The target is a tetratricopeptide repeat protein from Pseudomonadota. Its binding site is mostly helical, with a hydrophobic patch bordered by polar and charged side chains.

Target sequence: MDLLDFEAQGLYFEQQEVAGVKELLAQASESYADGAAELPLLQAYFKAPESLNVLVALNRFYYYQHRLDEALEATMKALAVIRPMLDFPDDWRLLSLTHIETTPSGLLTQVRLYLFTLKAIGFLYMRLNQLELSQEIFEKLVALDEKNRIGAQALLDLVLHCQAEIEQDVAKRGMA

The binder is a nanobody, numbered sequentially rather than by an antibody scheme.

Starting sequence: EVQLVESGGGLVQAGGSLRLSCVASGIGANTDYAAWYRQPPGNERDWVATILEERIFYADSVKGRFTVSRDNAKNTLYLQMNSLEPEDTATYYCWDIDSDIWGQGTLVTVSS

Modelled complex:
Amino acid sequence: MDLLDFEAQGLYFEQQEVAGVKELLAQASESYADGAAELPLLQAYFKAPESLNVLVALNRFYYYQHRLDEALEATMKALAVIRPMLDFPDDWRLLSLTHIETTPSGLLTQVRLYLFTLKAIGFLYMRLNQLELSQEIFEKLVALDEKNRIGAQALLDLVLHCQAEIEQDVAKRGMA
Amino acid sequence: EVQLVESGGGLVQAGGSLRLSCVASGIGANTDYAAWYRQPPGNERDWVATILEERIFYADSVKGRFTVSRDNAKNTLYLQMNSLEPEDTATYYCWDIDSDIWGQGTLVTVSS
């Protein structure tokens, strides 16, 4: 399973694809295991740099190749594509319950796409050992998602456990 | 689709040992990003241990007694539990962090 599996989360959207992109994505899926998928994925990206399908495929490829910085970049681009569909601030740190509560009911799927994409960014920061950034994102998501529908609470708890153990190790070494 | 199956639970006397297994199967299954949790009877789920690739983190209550290991060839995560106490009685769950999938759990009962 990949970090941006929108269909597994019940999140569907239609986006008209630029000519040739669908074929390039199919070609990439056939080459994924041997690492040859990067060329057709980049060709698709150059044709359609704001295609969520392309950005999701790039995220998946880079993630399974353990190229986490590239996966993060693709995920951040996906967030930037989703944001203009909504009346959300450029900086996710400024996002509040008011922004969500005032969103028209016809755009609630886009809200969930945005929040799920932000969760994926937080997870990638955790994998990149940027635990403070990861914590900040998961705290924001928990505050915005009272019923834990996005599922950020467990990730926040995990990051806090990891940070507490690191701080304990530093304290023990300072006492030795 | 990822599926997780825990096993190895049972009844053990205080001071005893038990090894739990979590077998991951399905497309994309791995043991690189996982956690062990436990739910004591009538209580909330408690964190036990987390695996982030080569880094392993333990809850204070189990440090020195519990050890996580894995067999990547079998996609299996292990929890070796030593010096068991009655307070360790719980249903133990594994969680695949990547897929957000939980296993069904395996019951461990530690008798005094």

All structures and binding outcomes here are predictions from modelled interfaces, not measurements. Each trial mutates the current lead, meaning the best design so far.

## Trial 1: S99D

Where does S99D stand relative to the starting design?

Result: About level in predicted binding. In CDR3, S99 rests against target M1, which aspartate only grazes. Loosening this contact seems to cost little, and the starting design remains the current lead.

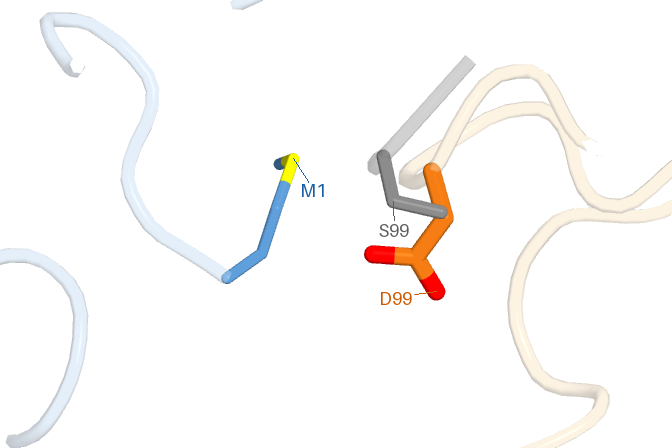
S99D beside target M1, with the old side chain gray, the new one orange and target residues blue. These views use one predicted model apiece and draw its polar contacts as dashes; the description keeps to bonds found in a majority of the models.

## Trial 2: D98S

Does D98S improve binding?

Result: No, predicted binding worsens. D98 in CDR3 hydrogen-bonds to target Y63 and lies against both Y63 and F123. The variant cannot be placed reliably, so its contacts are unknown, but serine may be too short to replace the carboxylate. D98 stays.

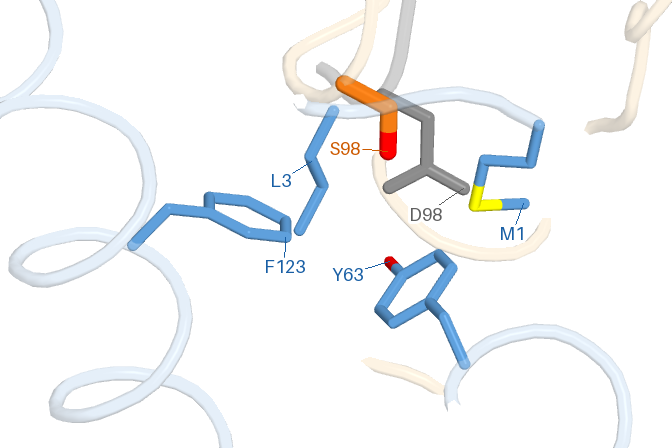
D98S with target M1, L3, Y63 and F123.

## Trial 3: G28M

What happens when the binder carries G28M?

Result: Predicted binding stays about level. G28 in CDR1 only brushes target M1 and Y64, whereas methionine settles against Y64. The added contact brings no clear benefit, and the mutation is not kept.

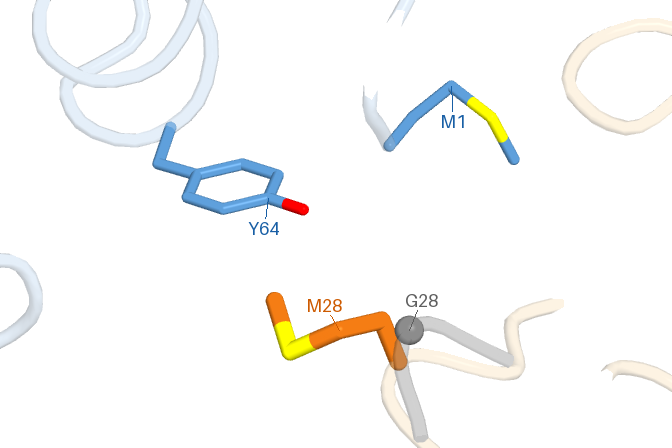
G28M with target M1 and Y64.

## Trial 4: W95Y

True or false: with W95Y, the binder binds less well than the current lead?

Result: True, it is predicted to bind less well. W95 in CDR3 covers target A154, L155 and L158, a nonpolar stretch of helix. The variant has no dependable binding position; a smaller ring bearing a hydroxyl may suit this surface poorly. W95 stays.

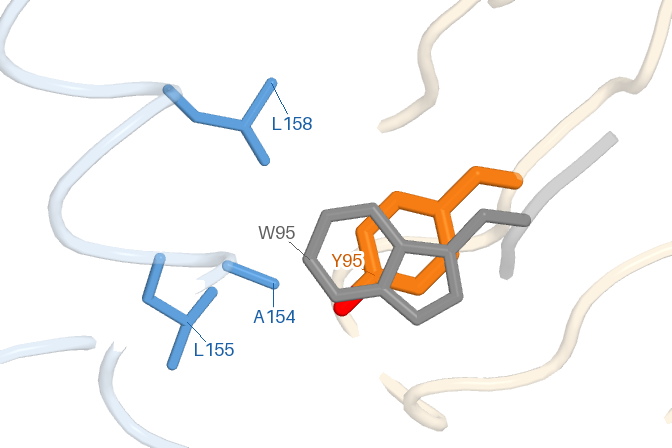
W95Y with target A154, L155 and L158.

## Trial 5: E53N/S99E

Does E53N/S99E favour binding or disfavour it?

Result: It is predicted to favour binding, and this variant becomes the current lead. E53 in CDR2 skims target H66 and R127, while N53 has no stable partner. E99 lies against target M1 as serine did, and binder D98 loses its packing against target Y63. These contacts do not explain the gain, and neither mutation can be credited alone.

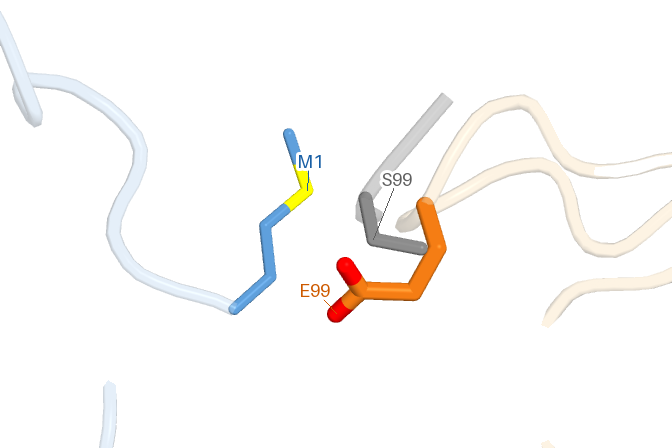
S99E with target M1.

## Trial 6: T31I/D32N/Y33F

Where does T31I/D32N/Y33F stand relative to the current lead?

Result: Ahead in predicted binding, so all three CDR1 mutations carry forward. Positions 31 and 32 make no lasting target contact before or after. F33 keeps tyrosine's packing against target R127 but lacks its hydrogen bond. That bond appears dispensable, though the source of the gain is unclear.

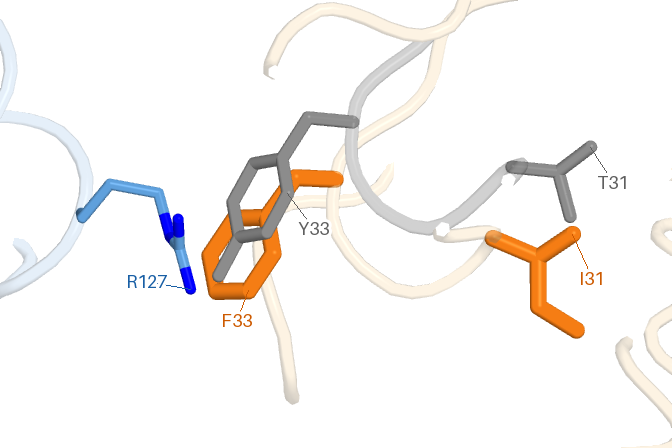
Y33F and T31I with target R127.

## Trial 7: W95Y in a new background

Does W95Y improve binding now that the current lead has changed?

Result: No, predicted binding again worsens. Tryptophan sits against target A154 and L158, while tyrosine scarcely reaches L158. This suggests that the larger ring is needed to span the gap, and W95 stays.

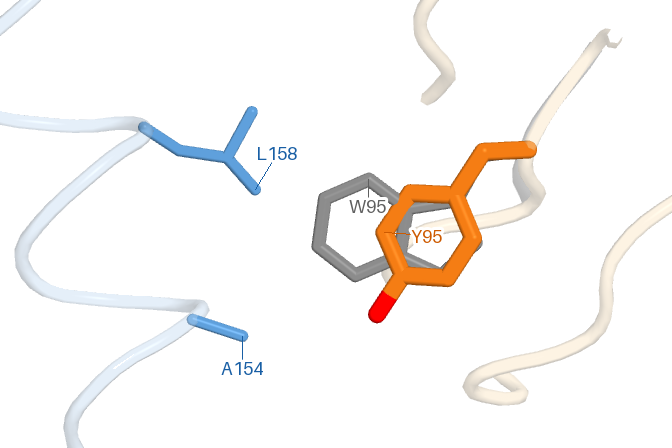
W95Y with target A154 and L158.

## Trial 8: F33Y/D98F

What happens when the binder carries F33Y/D98F?

Result: Predicted binding deteriorates sharply, and the pair is dropped. Y33 regains its hydrogen bond to target R127. F98 meets target F123, M126 and R127, but gives up aspartate's hydrogen bond to Y63 and salt bridge with R127. Binder I97 also loses contact with target F123. The new packing probably cannot repay the lost polar bonds, although the two mutations are not tested separately.

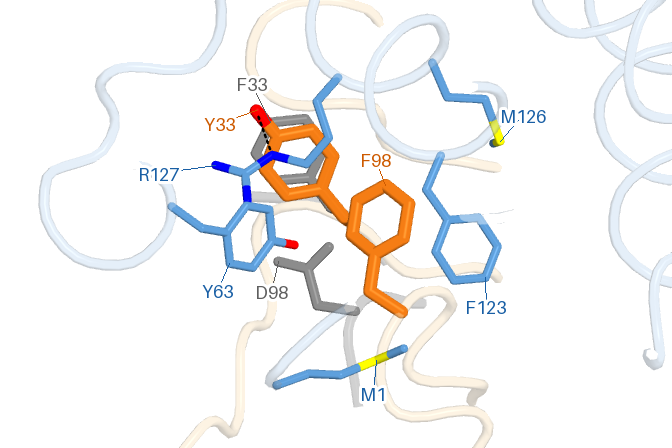
F33Y/D98F with target Y63, F123, M126 and R127.

## Trial 9: F57M

True or false: with F57M, the binder no longer binds as well as the current lead?

Result: True, predicted binding is far weaker. F57 in CDR2 lies across target C162, E165 and I166; methionine misses I166. Binder T50 loses target C162, while binder Y58 and D60 lose hydrogen bonds to target E165 and Q168. A new contact between binder I27 and target Y64 does not compensate. The rigid ring may brace this side of the interface, and it stays.

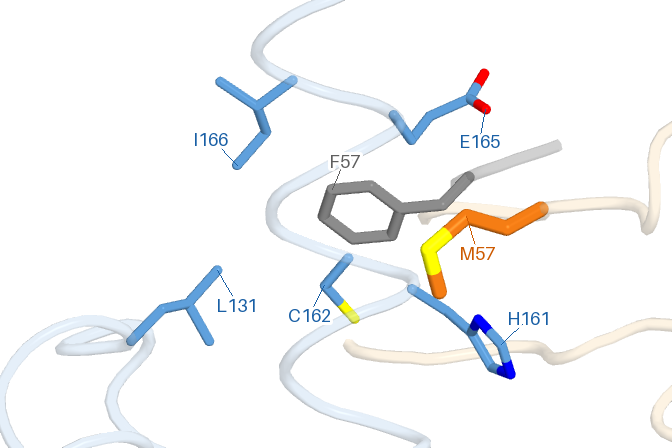
F57M with target C162, E165 and I166.

## Trial 10: W95F

Does W95F favour binding or disfavour it?

Result: It is predicted to disfavour binding and is not kept. Phenylalanine loses tryptophan's hold on target A154 and L158 and finds no steady replacement. Since it has no hydroxyl, ring size is a likelier explanation than polarity for the losses at position 95.

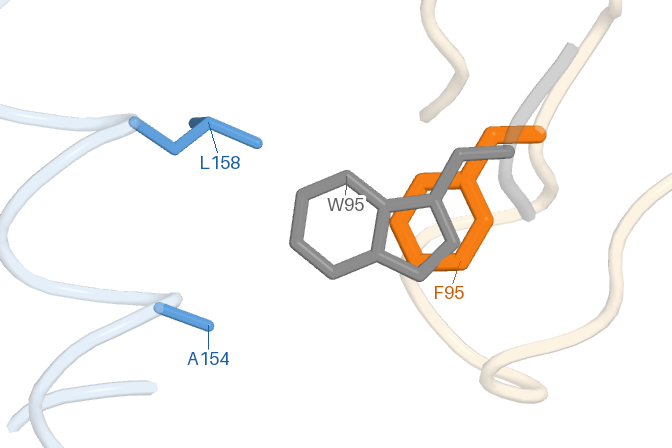
W95F with target A154 and L158.

## Trial 11: A35P

Where does A35P stand relative to the current lead?

Result: About level in predicted binding, so A35 stays. Proline at this CDR1 position presses on target L158, which alanine hardly reaches. Binder N53 gains a hydrogen bond to target N129, and binder R55 replaces K63 in a salt bridge with target D169. Binder T50 and D60 lose their links to target C162 and Q168. Gains and losses may simply cancel.

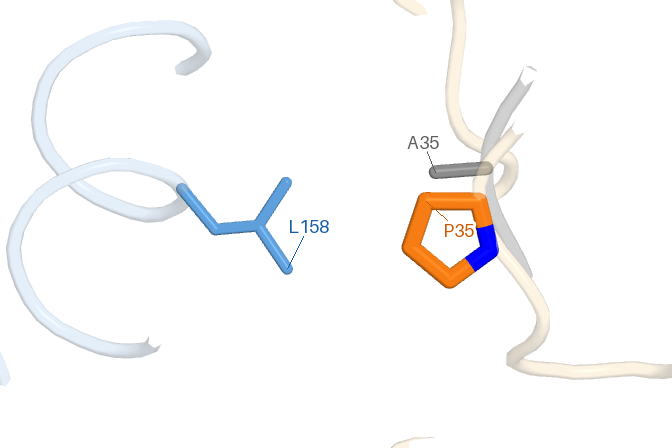
A35P with target L158.

## Trial 12: F33W/T50M

Does F33W/T50M improve binding?

Result: No, predicted binding is much worse, and neither mutation is kept. In the current lead, F33 leans on target R127, and T50 in CDR2 touches target L158 and C162. The variant yields no trustworthy placement. Both replacements are larger, so crowding is plausible, but either could be responsible.

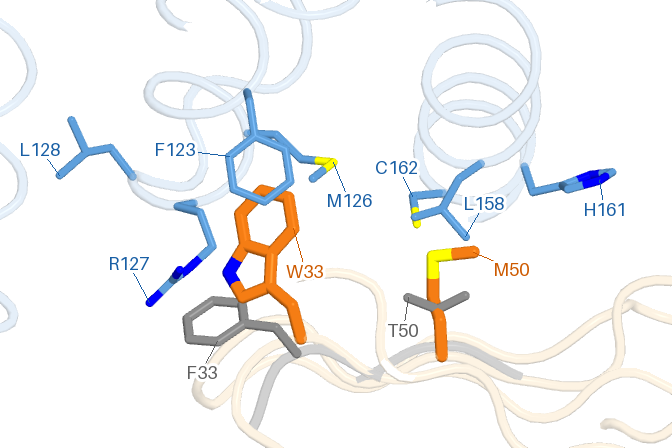
F33W/T50M laid onto the earlier design's pose, with target residues including F123, R127, L158 and C162.

## Trial 13: L52F/Y58F

What happens when the binder carries L52F/Y58F?

Result: Predicted binding falls steeply, and this CDR2 pair is dropped. F52 packs against target M126 and L131, which leucine only brushes, and F58 keeps the backbone hydrogen bond to target E165. Binder T50 and D60 lose target C162 and Q168, while target D169 switches from binder K63 to R55. The same shifts accompany the neutral A35P, so the contacts do not explain so large a loss.

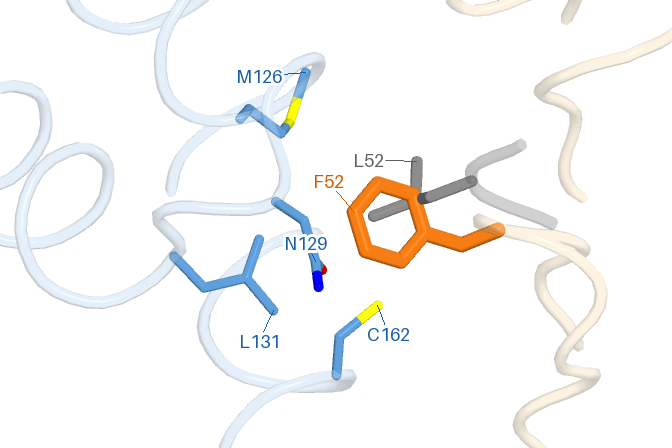
L52F with target M126, N129, L131 and C162.

## Trial 14: I97V

True or false: with I97V, the binder binds less well than the current lead?

Result: False; it is predicted to bind far better and becomes the current lead. Valine, one carbon smaller, keeps this CDR3 position against target L158 but releases F123. Binder L52 now packs against target R127, and binder N53 hydrogen-bonds to target R127 and N129. Trimming the side chain may let CDR2 seat more closely.

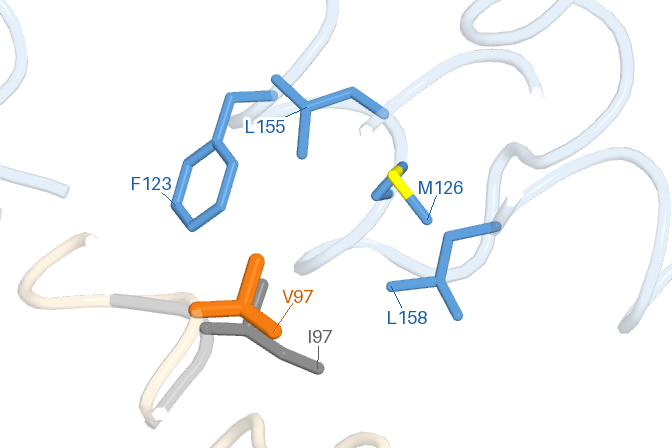
I97V with target F123, M126, L155 and L158.

## Trial 15: F33W/Y58N/V97I

Does F33W/Y58N/V97I favour binding or disfavour it?

Result: It is predicted to disfavour binding strongly and is not kept. F33 touches target F123, M126, R127 and L158, whereas tryptophan keeps only M126 and R127. N58 loses the backbone hydrogen bond to target E165, and I97 regains target F123. The binder shifts: its D100 gains a salt bridge with target K119, but its L52 and N53 let go of target R127. Undoing I97V probably contributes, though the three effects cannot be separated.

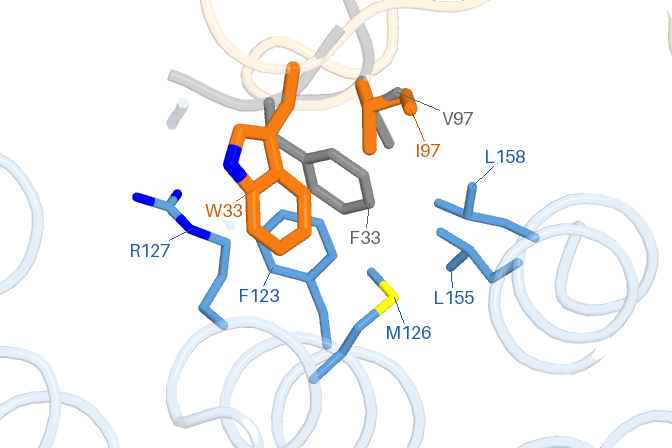
F33W and V97I with target F123, M126, R127, L155 and L158.

## The final design

The best design comes from trial 14. It carries T31I/D32N/Y33F/E53N/I97V/S99E and is predicted to bind far better than the start, with a confidently modelled interface.

Final sequence: EVQLVESGGGLVQAGGSLRLSCVASGIGANINFAAWYRQPPGNERDWVATILNERIFYADSVKGRFTVSRDNAKNTLYLQMNSLEPEDTATYYCWDVDEDIWGQGTLVTVSS

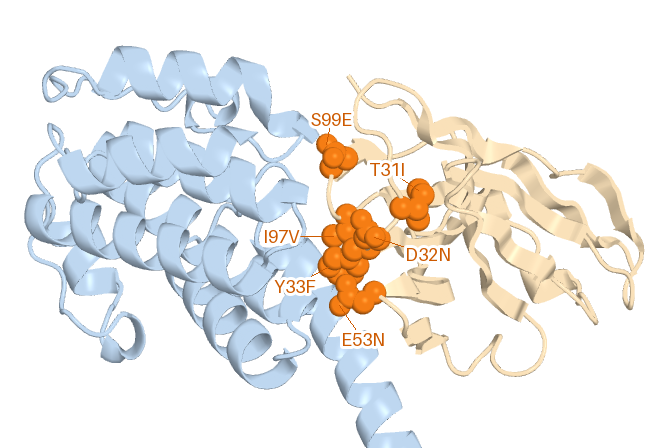
The final complex, with the target pale blue, the binder pale orange and side chains that differ from the start as orange spheres.

## What this target wants

On the hydrophobic patch around target F123, A154 and L158, the predictions favour carefully sized side chains: tryptophan at binder position 95 over smaller rings, but valine at 97 over isoleucine. Phenylalanine at 33 spans this patch and target R127, although it is only tested alongside other mutations.

At the polar border, they favour aspartate at 98, which engages target Y63 and R127, and the best design adds hydrogen bonds from its N53 to target R127 and N129. Along target C162 to I166, they favour phenylalanine at 57, with binder Y58's backbone and K63's positive charge holding target E165.

The predictions argue against shrinking binder W95, removing D98's carboxylate or replacing F57 with methionine. Combinations that add bulk at 33, 50 or 52 also fare badly, and extra packing at 28 or 35 brings no clear gain. Overall, they favour a close fit that preserves the polar bonds over simply adding hydrophobic contact.